Scientist: The target is the DUF552 domain-containing protein from Hadesarchaea archaeon: MALLDKLLRKKKKEETPSLMSEVPIAEVETSSLSSGPELEAVYVKSMDLSGIADVVKISEEVSEGNILIIDISDVMQRNPEELKQAIEELKESARKIGGDIGKITDTKIIMTPRFVKILSRKEVQAGTQ

The starting binder is a nanobody, numbered sequentially along its chain: QVQLQESGGGLVQAGGSLRLSCAASGNTSSFARAGWYRQAPGKEREFVAAINRIDITAYADSVKGRFTISRDNAKNTVYLQMNSLKPEDTAVYYCASDLGSYWGQGTQVTVSS

The two are predicted to dock like this:
Amino acid sequence: MALLDKLLRKKKKEETPSLMSEVPIAEVETSSLSSGPELEAVYVKSMDLSGIADVVKISEEVSEGNILIIDISDVMQRNPEELKQAIEELKESARKIGGDIGKITDTKIIMTPRFVKILSRKEVQAGTQ
Amino acid sequence: QVQLQESGGGLVQAGGSLRLSCAASGNTSSFARAGWYRQAPGKEREFVAAINRIDITAYADSVKGRFTISRDNAKNTVYLQMNSLKPEDTAVYYCASDLGSYWGQGTQVTVSS
Repeated sequence: MALLDKLLRKKKKEETPSLMSEVPIAEVETSSLSSGPELEAVYVKSMDLSGIADVVKISEEVSEGNILIIDISDVMQRNPEELKQAIEELKESARKIGGDIGKITDTKIIMTPRFVKILSRKEVQAGTQ
Repeated sequence: QVQLQESGGGLVQAGGSLRLSCAASGNTSSFARAGWYRQAPGKEREFVAAINRIDITAYADSVKGRFTISRDNAKNTVYLQMNSLKPEDTAVYYCASDLGSYWGQGTQVTVSS
């Protein structure tokens, strides 16, 4: 008798906050949500790296909270030294933004805003589970 | 919607310096990404330098170390400081917003040997 009653009382506390919180929860939650960036859809955008100038556009898009998939194939074939320069600049930009940068394929890289981490293909393969 | 006005071009001896200015008016929200391009006679327009809203810059290899792009947000103005000028820097220099969505009229820079 007592053990079941204790369990039911615990579940009542956890399940039914409406009686436990006579305060309109919506006001508190609305206040928190109204201050938060819930309109912030995170977009994954695709862009070409056509030259070193695109570093500034790519970096700005990421700084605005977007994830970018960047095709490097054109600059890789046309001017590998410019690609090397652009990649170094994108790495510095990622660091300044607090985001991350990584390789997806031989021709595509990904750059992410703050608090988005990239898991490597090695980690996926190592976890072959 | 943004209007761009270049100034500061002219004739200069090799090894000299010039400072170009690009003032933006109208809808300046697109001026957050600004840049300089140049076109020499008989050549295609080429990238020189750019700067974005968070002050990340990029330079063409041919000008890196000699040219510096900067911005004054209070004036909606972007500058190109050009040092150690060479005859091959002779061109019409264009200010661009958003990497070429909007262009100024251009300012002539001539570097004599």

All structures and binding changes here are computational predictions, not observations.

How does I56S alter the way the binder recognises the target?

Colleague: Predicted recognition worsens sharply. The binder's I56, in CDR2, rests against the target's S59 and S93, both in helices. With serine there, no reliable bound arrangement emerges. The small polar side chain probably leaves empty a space that isoleucine fills.

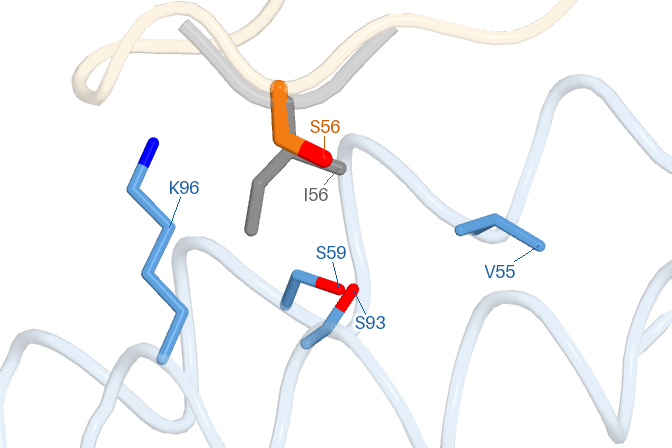
I56S laid onto the earlier design's pose, with the old side chain gray, the new one orange, and target V55, S59, S93 and K96 blue. Throughout, dashed lines are the polar contacts of just the one model drawn; some don't hold up in repeat predictions, and the text doesn't count them.

Scientist: In which direction does I56L push binding?

Colleague: Steeply downward, in the prediction. The packing against target S59 and S93 gives way to an uncertain placement of the whole binder. Leucine matches isoleucine in size and is also hydrophobic, so the position seems to depend on shape, perhaps on isoleucine's branch near the backbone.

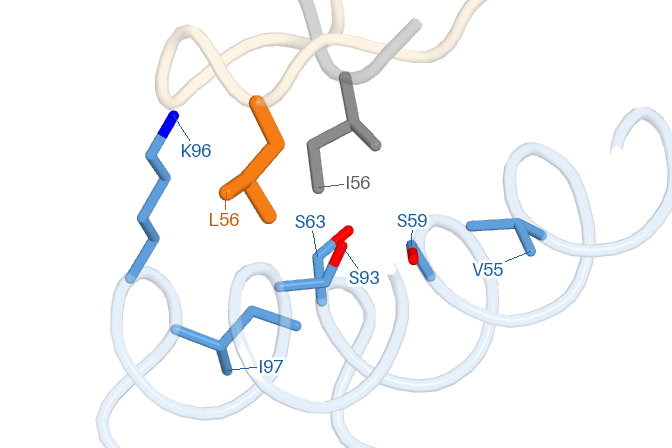
I56L, with target V55, S59, S63, S93, K96 and I97.

Scientist: What's the binding outcome of D55Y?

Colleague: A large predicted reduction. The binder's D55, in CDR2, only grazes target K96, yet the tyrosine mutant cannot be placed with confidence. So faint a contact doesn't explain the loss, though aspartate may support the loop's turn or suit the nearby positive charge.

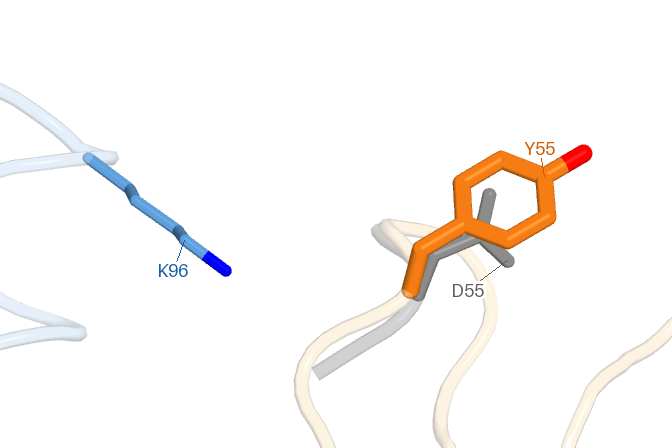
D55Y, with target K96.

Scientist: Characterise the effect of L99Q on binding to the target.

Colleague: Unfavourable: modelled binding suffers. The binder's L99, in CDR3, lies against target V56 and K57. Glutamine keeps the K57 contact and adds hydrogen bonds to target D54 and the backbone of A53, but gives up V56. Those bonds apparently don't repay the lost hydrophobic packing, perhaps because polar groups must shed water to form them.

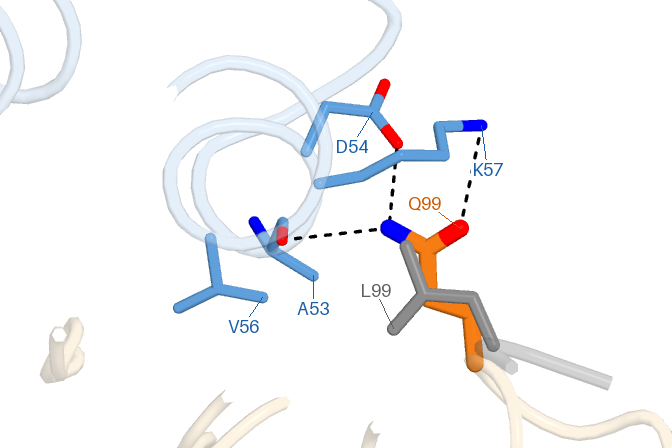
L99Q, with target A53, D54, V56 and K57.

Scientist: I need a binder at least as good as the running best. Does the L99S mutant clear that bar?

Colleague: No, it is predicted to fall short. Serine loses leucine's packing on target V56 and only brushes K57. Elsewhere, the binder's A58 loses its contact with target I52. Together with the glutamine mutant, this suggests that position 99 needs nonpolar bulk reaching target V56.

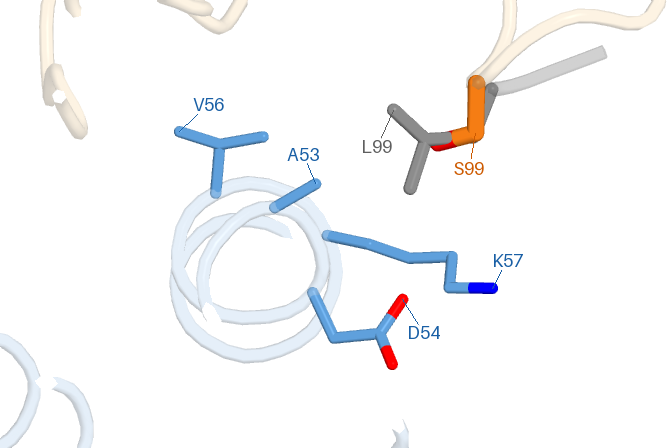
L99S, with target A53, D54, V56 and K57.

Scientist: What consequence does I54F have for binding to the target?

Colleague: Computed binding becomes much weaker. The binder's I54, in CDR2, makes a hydrophobic contact with target I97, while the phenylalanine mutant has no convincing bound structure. The new side chain is hydrophobic too, but its rigid ring may be too large for this spot.

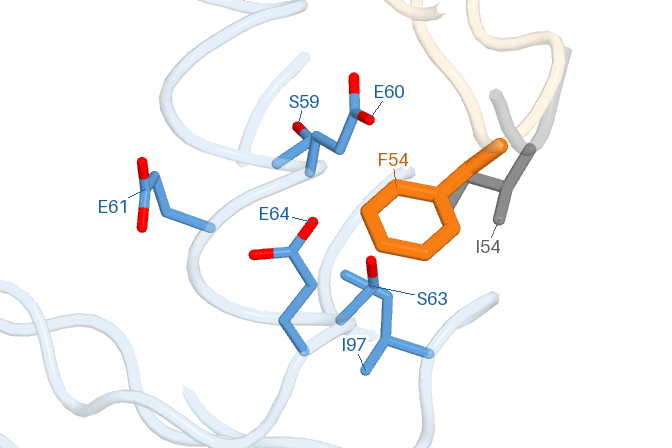
I54F laid onto the earlier design's pose, with target S59, E60, S63, E64 and I97.

Scientist: How does R53T alter recognition of the target?

Colleague: Recognition is predicted to worsen greatly. The binder's R53, in CDR2, leans on target E60 and forms salt bridges with E60 and E64. With threonine, the binder's position is unresolved. A short, neutral side chain presumably can neither reach this acidic patch nor balance its charge.

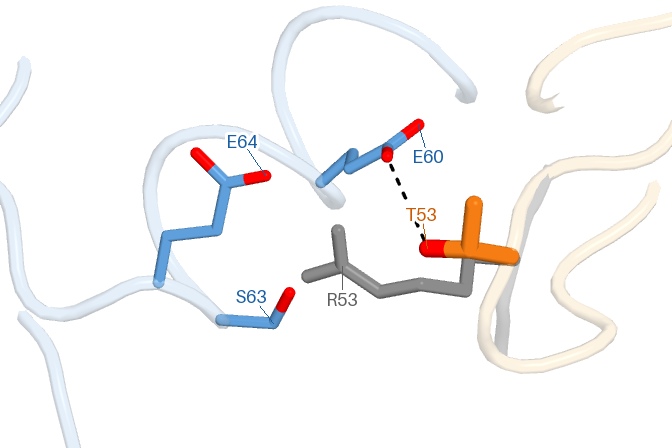
R53T, with target E60, S63 and E64.

Scientist: In which direction does A32P push binding?

Colleague: Nowhere much; predicted binding stays put, and the starting design remains the running best. The binder's A32, in CDR1, makes only glancing contact with target E60, and proline does likewise. This peripheral position appears to tolerate proline's backbone restriction without profiting from it.

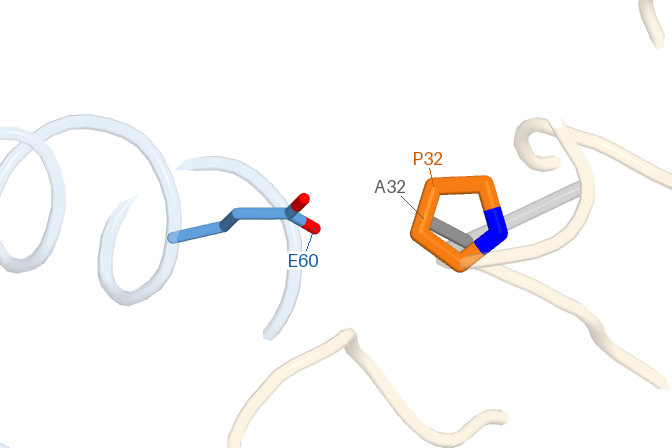
A32P, with target E60.

Scientist: What's the binding outcome of T57H?

Colleague: A predicted reduction. The binder's T57, in CDR2, just skims target V56 and E89, and so does histidine, so the contacts don't account for the drop. One possibility is that branched threonine better supports the backbone beside the binder's I56.

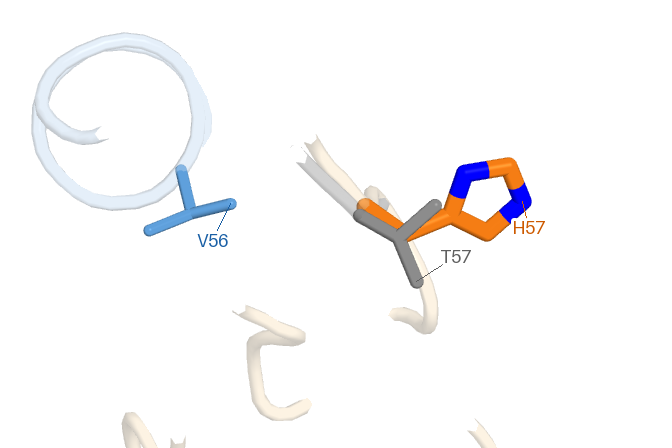
T57H, with target V56.

Scientist: Characterise the effect of I54R on binding.

Colleague: Very unfavourable: expected binding suffers badly. In place of the fit between binder I54 and target I97, there is no dependable complex. Arginine brings length and positive charge to a hydrophobic contact near target K96. Since phenylalanine also fares poorly, a compact aliphatic side chain seems to suit it.

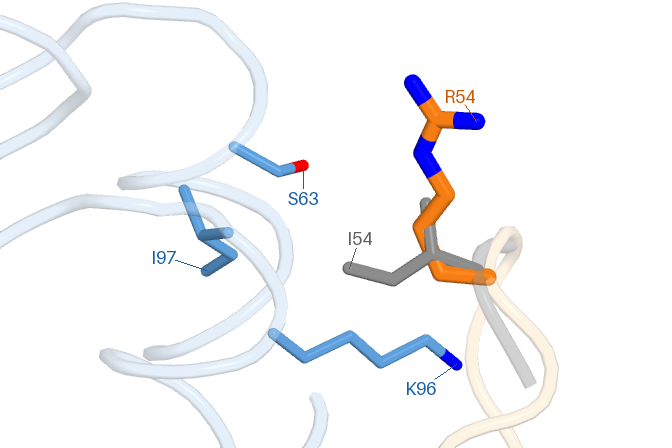
I54R laid onto the earlier design's pose, with target S63, K96 and I97.

Scientist: I need a binder at least as good as the running best. Does the A32S mutant clear that bar?

Colleague: Yes, and it is predicted to surpass it, so A32S is carried forward in the new running best. Serine, like alanine, hardly meets target E60, but the binder's N52 gains a hydrogen bond to target S59. The benefit may be indirect, with serine's hydroxyl helping the neighbouring CDR2 settle in a way that alanine and proline don't.

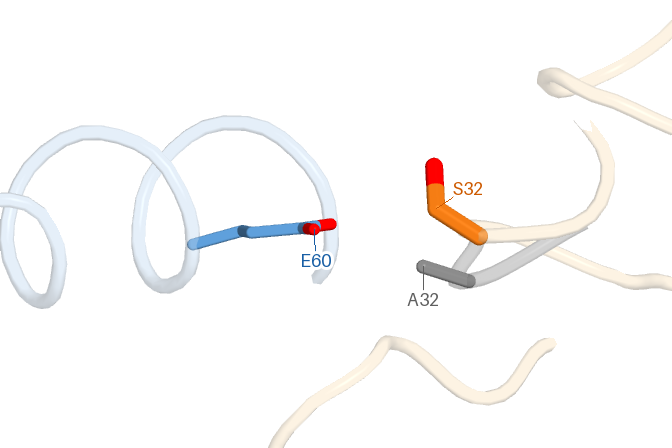
A32S, with target E60.

Scientist: What consequence does adding R53K have for binding?

Colleague: Predicted binding becomes stronger, and A32S/R53K is now the running best. Lysine gives up arginine's salt bridge with target E60 but keeps the one with E64. It packs against both glutamates, and its backbone makes a hydrogen bond to E60. Given the threonine result, a long, positive side chain seems important, and lysine's smaller tip may let the loop fit more closely.

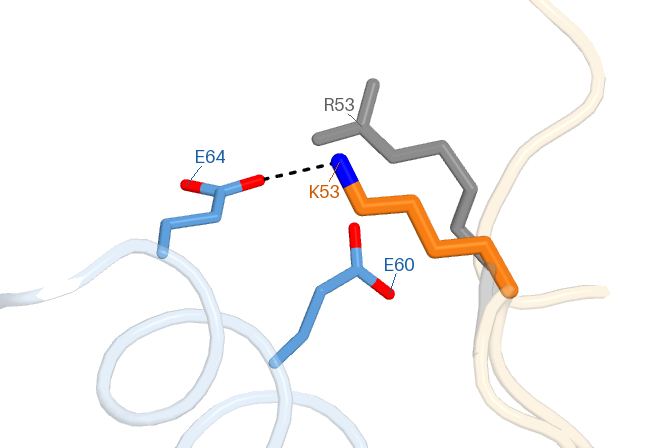
R53K, with target E60 and E64.

Scientist: How does N52K alter the way this binder recognises the target?

Colleague: Modelled recognition worsens drastically. The binder's N52, in CDR2, sits against target V56 and E60, with hydrogen bonds to the V56 backbone and to S59. The lysine mutant yields no trustworthy pose. Although E60 is acidic, lysine is probably too long here, and it cannot both donate and accept hydrogen bonds as asparagine's amide can.

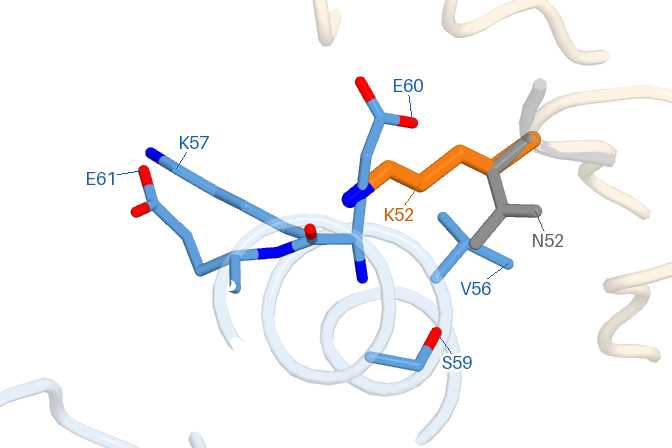
N52K laid onto the earlier design's pose, with target V56, K57, S59, E60 and E61.

Scientist: In which direction does I56R push binding?

Colleague: Far downward, as computed. In the running best, binder I56 nestles against target S59, S93 and K96; with arginine, the binding arrangement is uncertain. Crowding and repulsion from K96 are plausible causes. Along with serine and leucine, this points to a site closely matched to isoleucine's shape.

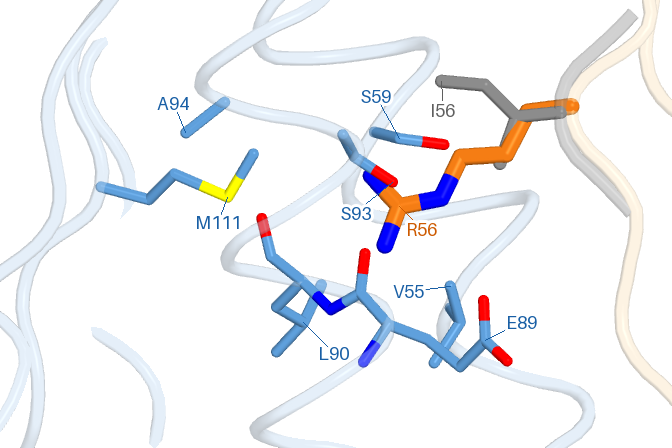
I56R laid onto the earlier design's pose, with target residues including V55, S59, E89 and S93.

Scientist: What's the binding outcome of A58G?

Colleague: A large predicted reduction. The binder's A58, in CDR2, presses against target I52, and the glycine mutant has no well-defined place on the target. Removing the methyl group likely costs that hydrophobic contact, and glycine may also loosen the backbone.

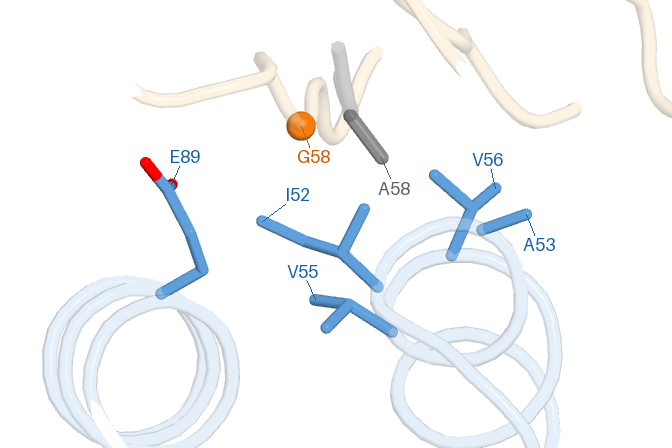
A58G, with target I52, A53, V55, V56 and E89.

Scientist: Which design is best overall?

Colleague: A32S/R53K, which is predicted to be far better than the start, with moderate confidence in its modelled interface. Its sequence is: QVQLQESGGGLVQAGGSLRLSCAASGNTSSFSRAGWYRQAPGKEREFVAAINKIDITAYADSVKGRFTISRDNAKNTVYLQMNSLKPEDTAVYYCASDLGSYWGQGTQVTVSS

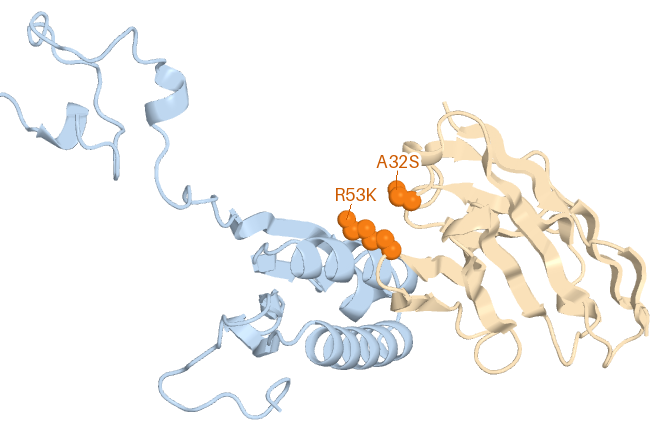
The whole final complex, with the target pale blue, the binder pale orange, and the side chains changed by A32S/R53K as orange spheres.

Scientist: So what does this target want from a binder?

Colleague: The predictions favour a closely fitted CDR2 against the target's helices, with compact nonpolar side chains doing much of the packing. Binder I54 meets target S63 and I97, binder I56 meets target S59, S93 and K96, and binder A58 meets target I52. From CDR3, L99 covers target A53 and V56 in the final design, and it is preferred to either polar replacement.

On the polar side, they favour asparagine at binder position 52, bonding to target S59 and the V56 backbone. Position 53 does best with a long, positive side chain facing target E60 and E64, with lysine ahead of arginine. Serine at binder position 32 helps, apparently indirectly.

Other contacts look useful but are untested by mutation. Binder R33 and K64 form salt bridges with target E60 and E89 respectively, while binder F47 and A50 cover the target's hydrophobic I52, A53 and V56.

The predictions argue against reshaping binder I54 or I56, even with another hydrophobic residue, and against long, charged side chains at 52, 54 or 56. They also disfavour a short, neutral residue at 53, glycine at 58, and rings in place of D55 or T57, however slight those two contacts look. Positive charge is favoured where it can reach the target's glutamates without disturbing the close fit around it.